# Designing a minibinder for a Pantoea winged helix-turn-helix protein

The binder covers a mostly helical surface of a winged helix-turn-helix domain-containing protein from Pantoea. The site combines a serine-rich stretch, a neighbouring strand and a helix bearing both polar and hydrophobic side chains. All structures and outcomes here are model predictions, unverified by experiment.

Target: MIYIIDDQVSYKSDDCTLSHIPTQESLSLSISSGRLFEQLLNSGGEILARDTLLTEVWDKYGLRGSNSNLNQYLSIVRRALAAYGCENLIITIPKIGIRLNTDIKIERQSAPVMGVTEVLTDDISE

Starting binder, 66 residues: DDDDDDDDDDDDDDDNFSDKQLDKIAKYIAKQNGIPPGSPRIIAYLALLNESGGLKDVWEEVKKAS

In silico complex, binder last:
């Protein structure tokens, strides 16, 4: 999945790569940072509860999540966005949750999975 | 002259680093690697260290250097 943010930043969730479109610079987030950011990107600007994020980013993958972890990952995602001039995208509402700034446009692009054709072998045991 | 909080009352926080602490870590990484502050490469290092649990080790080095 590719997300275009404010026509300035692209995020490719397949490899957790954040790119600055005008300069073509990029950086890679960690897997959990990328999952956190994608949860927010798909939220449509709604407030995501901290428990929801802990479940979707960590618990579902057998990892330990905590509010301390969440805060630290948010700080790093914010720093990545700030490096590309998008520091106001993520809004933290203390003790409640996290949302995106709805004044910032987000577009989604499905990257086609090119060349994914499995060679299927017919059963010839008969 | 406020006493700097050499006595961190929250020094038992669960591997959580404040934005000020993350700033110090980032500056340390930039200095050690000769990378400009604010470079995206530093942020990639932070993300990797955070995922791997290496931020604690770097923070200890930052504290020794201060």
């Amino acid at each position: 999945m590719i997300y275009i943010i404010d026509d300035q930043v692209s995020y490719k969730s397949d490899d957790c790569t954040l790119s600055h479109i005008p300069t073509q610079e990029s950086l890679s987030l960690s897997i959990s940072s990328g999952r956190l950011f994608e949860q927010l990107l798909n939220s449509g600007g709604e407030i995501l509860a901290r428990d929801t994020l802990l479940t979707e980013v960590w618990d579902k993958y057998g990892l330990r999540g905590s509010n301390s972890n969440l805060n630290q990952y948010l700080s790093i995602v914010r720093r990545a966005l700030a490096a590309y001039g998008c520091e106001n995208l993520i809004i933290t509402i203390p003790k409640i949750g996290i949302r995106l700034n709805t004044d910032i446009k987000i577009e989604r692009q499905s990257a086609p999975v090119m060349g994914v054709t499995e060679v299927l072998t017919d059963d010839i045991s008969e | 002259d406020d006493d700097d909080d050499d006595d961190d009352d929250d020094d038992d926080d669960d591997d959580n680093f404040s934005d000020k602490q993350l700033d110090k870590i980032a500056k340390y990484i930039a200095k050690q690697n000769g990378i400009p502050p604010g470079s995206p490469r530093i942020i990639a290092y932070l993300a990797l260290l955070n995922e791997s649990g290496g931020l604690k080790d770097v923070w200890e080095e930052v504290k020794k250097a201060s």

Initially, the binder's acidic N-terminal region leads into a loop beside target Ser68 and Gln72. Its second helix faces target Ser75 and Arg79, while its third runs from target Leu27 and Tyr84 to Ser30, Ser32 and Tyr73. Every substitution is in the binder, and each design is built on and compared with the running best.

## Design 1: p.Asp15Asn, p.Asp23His, p.Ile43Gln, p.Glu51Val

Binder Asp15 grazes target Gln72, Asp23 forms a salt bridge with Arg79, Ile43 rests against Leu27, Arg79 and Ala80, and Glu51 hydrogen-bonds to Ser30, Ser32 and Tyr73. The predicted loss is large, and the model finds no reliable placement for the binder. Removing charged and hydrophobic anchors together probably costs too much.

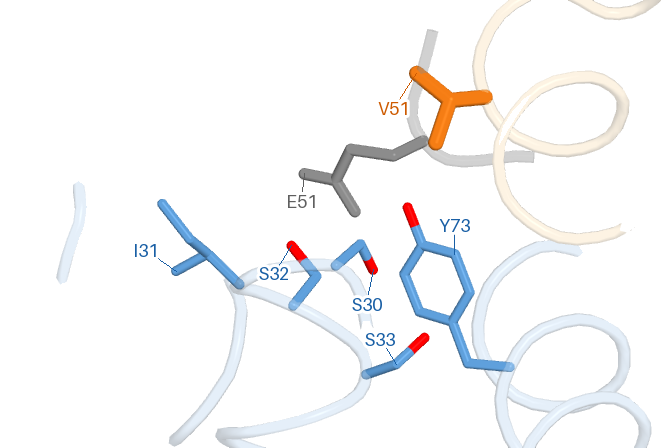
Position 51 with p.Glu51Val near target Ser30, Ser32 and Tyr73, showing the old side chain in gray, the new in orange and target residues in blue. Each close-up shows one of several predicted models, with close polar atoms joined by dashes; a bond that most other predictions lack is treated as absent in the text.

## Design 2: p.Ala44Pro, p.Glu51Gln

Binder Ala44 brushes target Leu27 and Ser28, and Glu51 bonds to Ser30, Ser32 and Tyr73. The modelled interaction gets weaker. Pro44 meets target Leu27, while Gln51 bonds to Ser30 and the Ile31 and Ser32 backbone but loses Tyr73. That loss, or proline straining the helix, could be responsible.

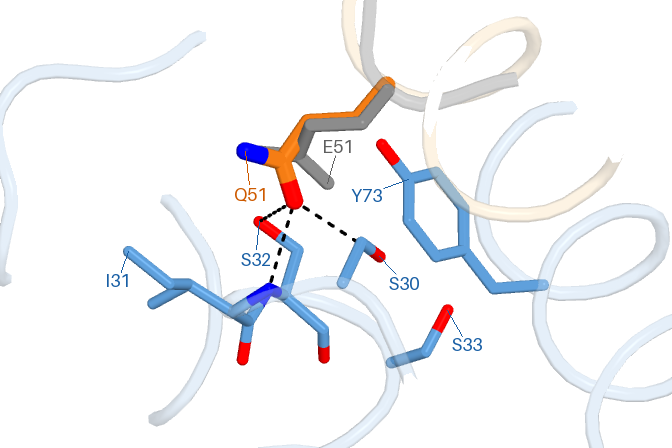
The p.Glu51Gln substitution beside target Ser30, Ile31, Ser32 and Tyr73.

## Design 3: p.Asp8Glu, p.Ile35Leu, p.Ala47Asp

Binder Asp8 and Ile35 have no lasting target contact, and Ala47 lies against target Leu29. The modelled interface improves, making this the running best. Asp47 hydrogen-bonds to target Ser33 and to Ser30's side chain and backbone, and touches Ile76. A short carboxylate accepting these bonds plausibly drives the gain, although it is not tested alone and some contacts elsewhere lapse.

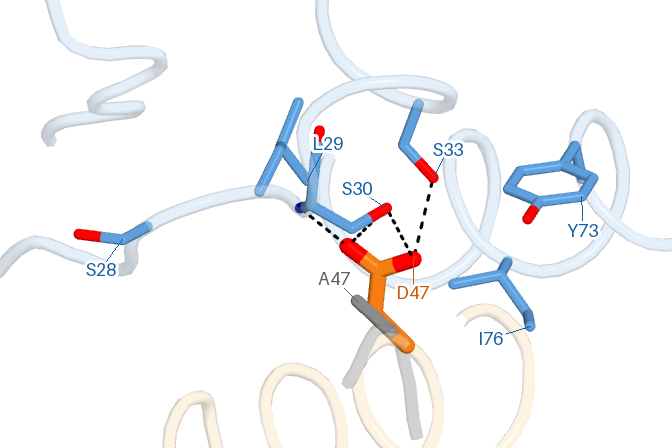
The p.Ala47Asp substitution among target Leu29, Ser30, Ser33 and Ile76.

## Design 4: p.Asp4Tyr, p.Asp6Glu, p.Glu8Tyr, p.Leu22Ala

The three acidic binder residues make no steady contact, and Leu22 now only skims target Ser75 and Arg79. This combination is predicted to impair binding. Tyr8 reaches target Asn67, Tyr4 grazes Asn71 and the binder shifts. The new contacts may not offset that shift or the smaller side chain at 22.

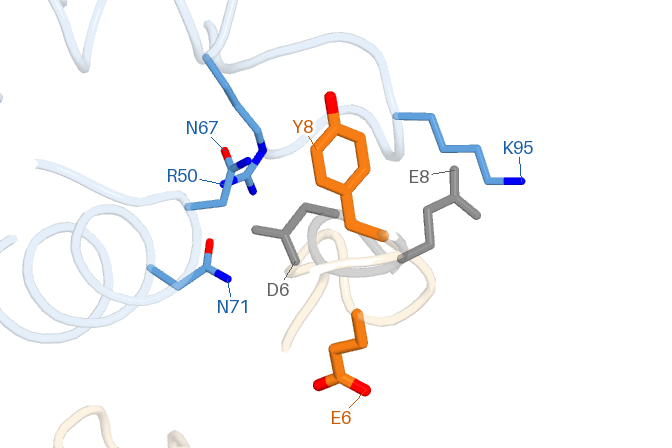
The p.Glu8Tyr and p.Asp6Glu substitutions, with target Arg50, Asn67, Asn71 and Lys95.

## Design 5: p.Asp2Thr, p.Asn16Gln

Binder Asp2 has no stable partner, and Asn16 sits against target Ser68. Predicted binding is essentially unchanged, so the running best stands. Gln16 adds a hydrogen bond to target Ser68 and Thr2 brushes Lys95. The new bond may merely replace one to water.

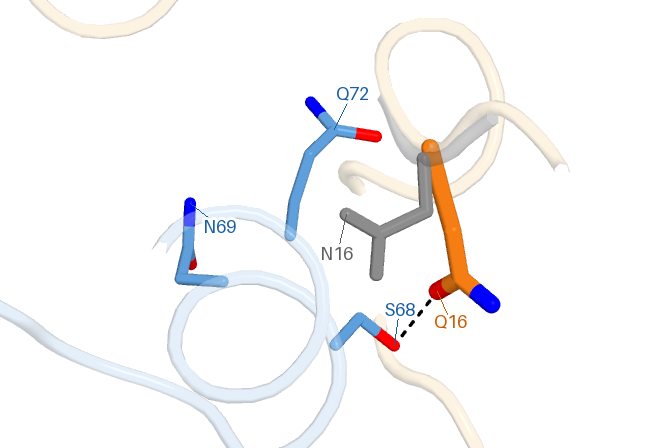
The p.Asn16Gln substitution near target Ser68, Asn69 and Gln72.

## Design 6: p.Asp5Ser, p.Leu22Ser

Binder Asp5 makes no lasting contact, and Leu22 skims target Ser75 and Arg79. The modelled interface deteriorates sharply. Ser22 hydrogen-bonds to target Gln72 and, through its backbone, Arg79, but binder Phe17 loses its bond to Gln72 and Asp19 its salt bridge to Arg79. With Ser5 still unengaged, the likelier cause is losing leucine bulk that positions its neighbours.

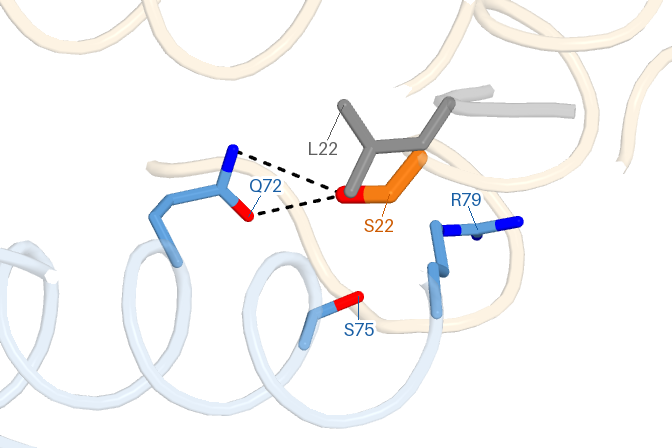
The p.Leu22Ser substitution facing target Gln72, Ser75 and Arg79.

## Design 7: p.Asp15Gly, p.Asn16Ile

The backbone of binder Asp15 now bonds to target Gln72, and Asn16 touches Ser68. The pair is expected to enhance affinity and is carried forward. Gly15 keeps the backbone bond, while Ile16 spreads across target Ser68, Asn69 and Gln72. Broader packing, perhaps eased by a flexible glycine, could explain the gain.

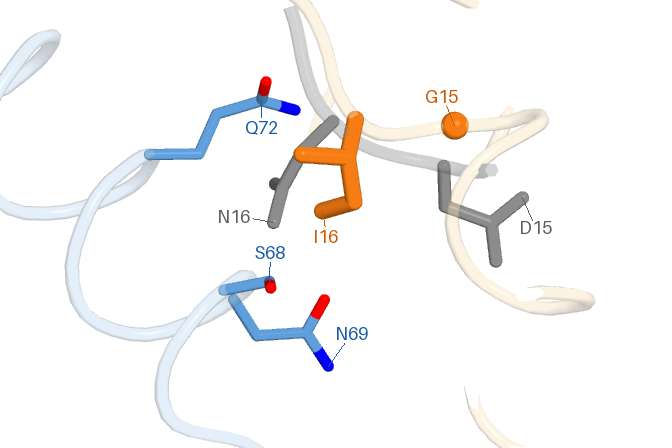
The p.Asn16Ile and p.Asp15Gly substitutions beside target Ser68, Asn69 and Gln72.

## Design 8: p.Pro40Leu, p.Asn50Asp

Binder Pro40 nestles against target Glu25, Leu27 and Tyr84, while Asn50 bonds to Gln72 and touches Tyr73 and Ile76. A large predicted loss follows. Leu40 gives up target Leu27, and the Asp19 salt bridge and Glu51's bond to the target Ser32 backbone disappear. Asp50 keeps its partners, but a charge near binder Asp47 and Glu51 may be unwelcome.

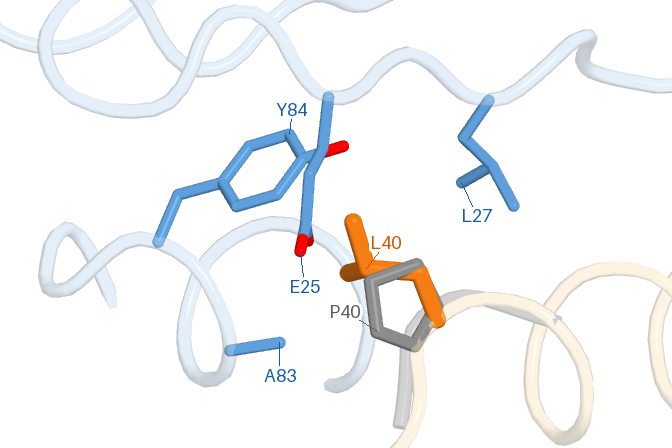
The p.Pro40Leu substitution with target Glu25, Leu27, Ala83 and Tyr84.

## Design 9: p.Asp1Ser, p.Ile42Val, p.Gly54Lys, p.Glu60Arg

None of these binder positions steadily touches the target. The modelled interaction gets stronger, and all four substitutions join the running best. The new residues make no steady contact either, so contacts do not explain the gain; reduced negative charge or a steadier helix might.

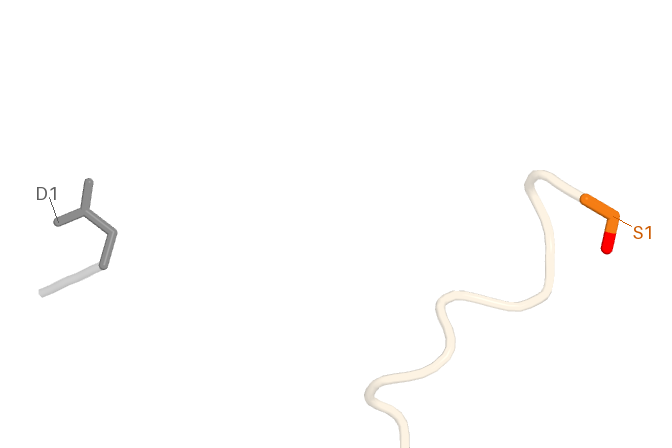
The p.Asp1Ser substitution in superposed binders, with no target residue close enough to draw.

## Design 10: p.Phe17Leu, p.Pro40Leu

Binder Phe17 bonds through its backbone to target Gln72, and Pro40 lies against Leu27 and Tyr84. This design is expected to reduce affinity greatly. Leu17 keeps the bond, but Leu40 again leaves target Leu27, meeting Glu25, Ser26 and Tyr84. Binder Gly15 and Leu22 lose target Gln72, and Leu46 loses Ile76, suggesting that the binder seats differently.

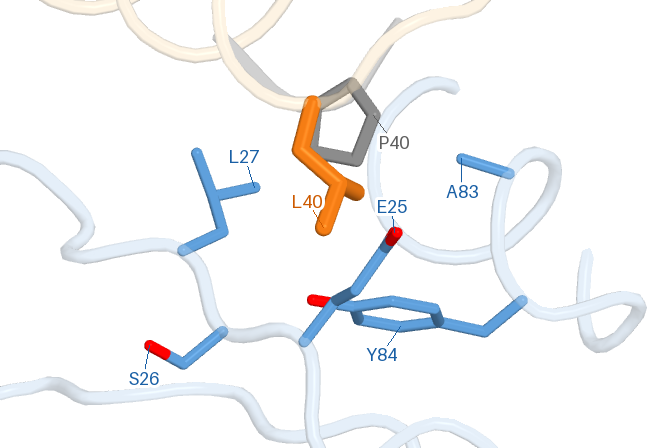
The p.Pro40Leu substitution near target Glu25, Ser26, Leu27 and Tyr84.

## Design 11: p.Pro40Leu, p.Ile43Val, p.Asp47Phe

Binder Pro40 touches target Leu27 and Tyr84, Ile43 touches Arg79 and Ala80, and Asp47 bonds to Ser30 and Ser33. The modelled interaction becomes much weaker. Phe47 packs widely, including against target Leu27, Leu29, Ile76 and Val77, but forfeits the hydrogen bonds. Leu40 loses target Leu27, Val43 loses Arg79, and the Asp19 salt bridge breaks. Extra hydrophobic contact apparently cannot compensate.

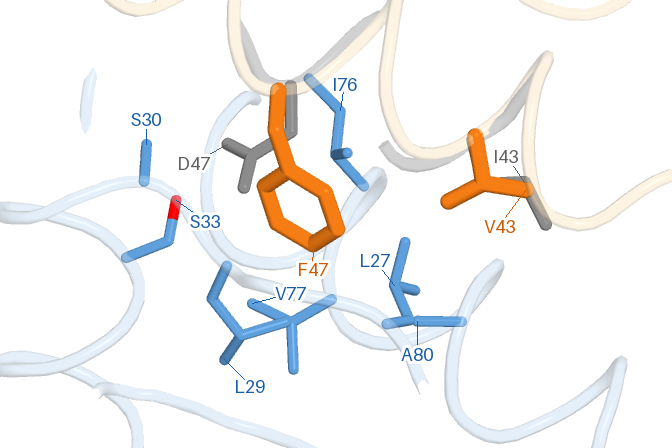
The p.Asp47Phe and p.Ile43Val substitutions among target Leu29, Ser30, Ser33, Ile76 and Ala80.

## Design 12: p.Gly15Phe, p.Phe17Met

Both binder residues hydrogen-bond to target Gln72 through their backbones. The predicted loss is large. Met17 retains its bond, but Phe15 only grazes target Gln72, and binder Leu22 loses contact with it. A ring at 15, or its removal at 17, may reshape the loop.

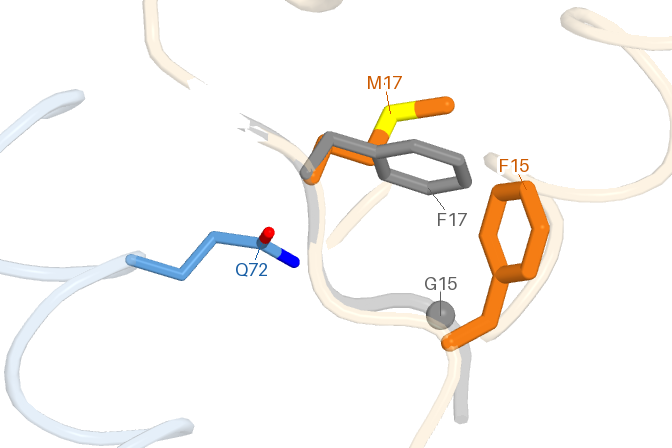
The p.Phe17Met and p.Gly15Phe substitutions around target Gln72.

## Design 13: p.Phe17Tyr, p.Leu22Phe, p.Pro40Val, p.Glu51Ile

Binder Phe17 and Leu22 engage target Gln72, Pro40 touches Leu27 and Tyr84, and Glu51 bonds to Ser32 and Tyr73. The modelled interface deteriorates severely. Phe22 and Val40 keep their partners and add others, but Tyr17 loses its backbone bond and Ile51 cannot replace glutamate's hydrogen bonds. These polar losses probably outweigh the added packing.

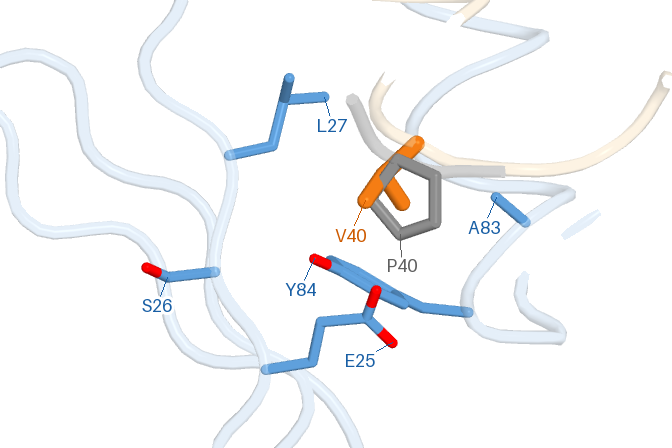
The p.Pro40Val substitution beside target Glu25, Leu27 and Tyr84.

## Design 14: p.Leu22Arg, p.Ala44Arg

Binder Leu22 rests on target Gln72, and Ala44 brushes Leu27 and Ser28. The pair is predicted to impair binding substantially. Arg44 remains marginal. Arg22 bonds to target Gln72 and Ser75 but brings positive charge near Arg79, and the Asp19 salt bridge is lost, so repulsion likely contributes.

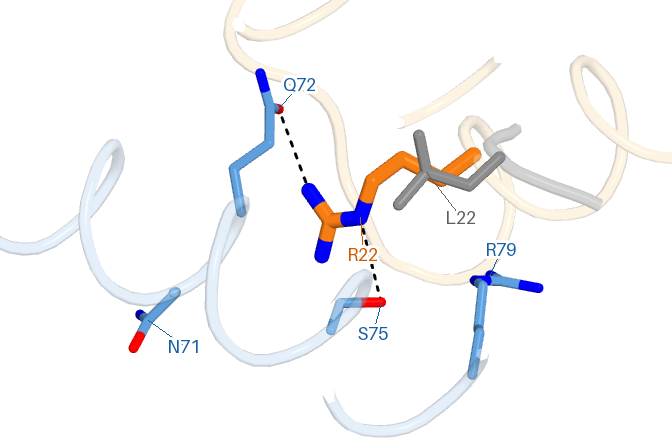
The p.Leu22Arg substitution facing target Gln72, Ser75 and Arg79.

## Design 15: p.Ile16Tyr, p.Leu22Gln, p.Ile43Gln

Binder Ile16 covers target Ser68 and Asn69, Leu22 touches Gln72, and Ile43 meets Arg79 and Ala80. Modelled binding gets far weaker. Tyr16 trades target Asn69 for Gln72, Gln22 bonds to Gln72, Ser75 and Arg79, and Gln43 keeps its neighbours. Burying polar amides in place of hydrophobic side chains may cost more than the bonds return.

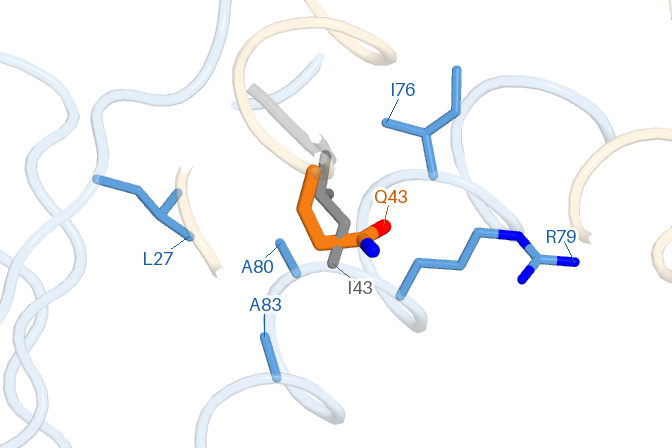
The p.Ile43Gln substitution near target Leu27, Ile76, Arg79 and Ala80.

## Design 16: p.Ile16Asn, p.Leu46Val

Binder Ile16 lies on target Ser68 and Asn69, and Leu46 on Ile76. The result is a predicted loss. Val46 still touches target Ile76, but Asn16 retains only Ser68. This mirrors design 7 and supports isoleucine at 16, though the shorter valine may share the blame.

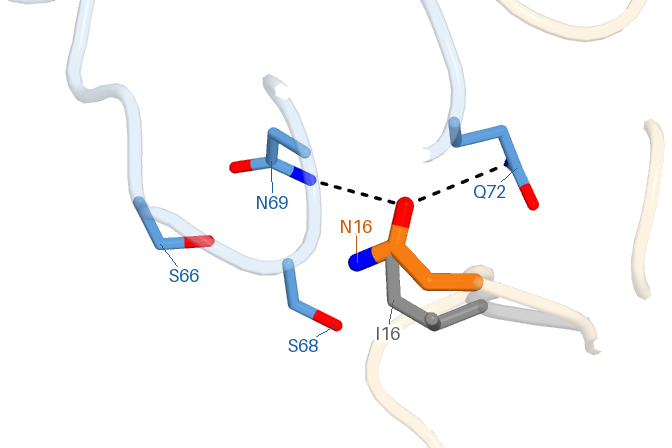
The p.Ile16Asn substitution beside target Ser68, Asn69 and Gln72.

## Design 17: p.Asp12Ala, p.Asp14Leu, p.Ser52Gln

These helical binder positions have no lasting target partners. The modelled interaction stays about level, and the substitutions are not kept. The replacements are equally unengaged, which suggests tolerant positions and shows that removing negative charge does not always help.

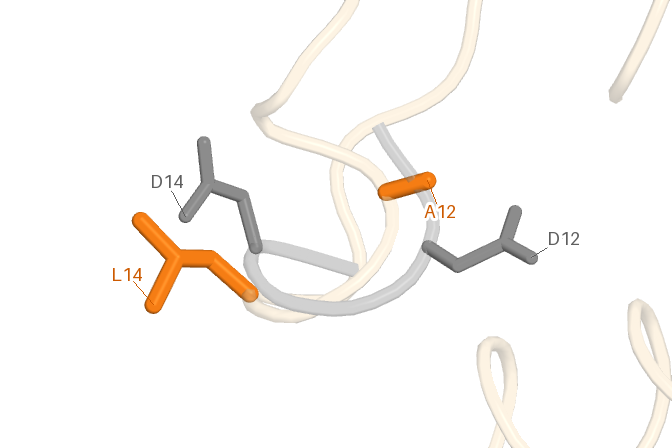
The p.Asp12Ala and p.Asp14Leu substitutions, with no target residue within drawing range.

## Design 18: p.Ile16Leu, p.Asp23Tyr, p.Ile43Lys, p.Asp47Ser

Binder Ile16 touches target Ser68 and Asn69, Asp23 pairs with Arg79, Ile43 meets Arg79 and Ala80, and Asp47 bonds to Ser30 and Ser33. The predicted loss is severe, leaving no dependable binding arrangement. Removing both carboxylates while placing lysine near target Arg79 probably undermines several anchors at once.

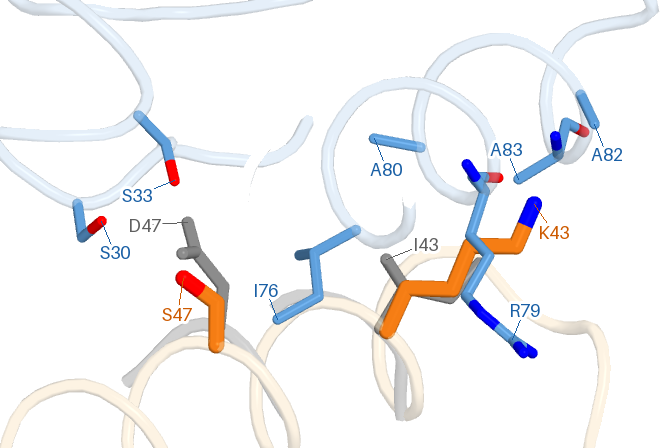
The p.Asp47Ser and p.Ile43Lys substitutions laid onto the earlier pose, with target Ser30, Ser33, Arg79 and Ala80.

## What the predictions favor

The overall best is design 9, which accumulates the substitutions of designs 3, 7 and 9. Its interface is confidently modelled and represents a large predicted gain over the start.

Final binder: SDDDDDDEDDDDDDGIFSDKQLDKIAKYIAKQNGLPPGSPRVIAYLDLLNESGKLKDVWREVKKAS

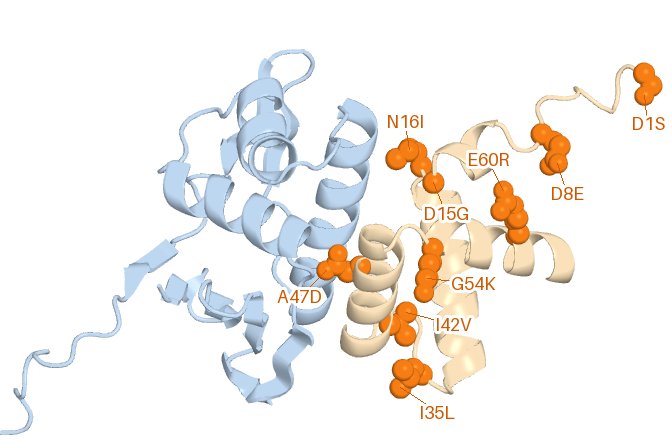
The final complex, with the target in pale blue, the binder in pale orange and side chains that differ from the start as orange spheres.

Because substitutions come in groups, individual preferences remain inferences. The predictions favor carboxylates at two places: binder Asp47 and Glu51 against target Ser30, Ser32, Ser33 and Tyr73, and binder Asp19 and Asp23 against target Arg79. A neutral Asn50 bonds to target Gln72, as do the backbones of binder Gly15 and Phe17.

Around these polar anchors, the models prefer moderately sized hydrophobic side chains: binder Ile16 on target Ser68 and Asn69, Leu22 on Gln72, Pro40 on Leu27 and Tyr84, Ile43 on Arg79 and Ala80, and Leu46 on Ile76. Every design replacing Leu22, Pro40 or Ile43 brings a predicted loss, even when it gains contacts. The predictions argue against positive charge near target Arg79, hydrophobic residues in place of the serine-facing carboxylates, and trading hydrophobic packing for extra hydrogen bonds at binder position 22.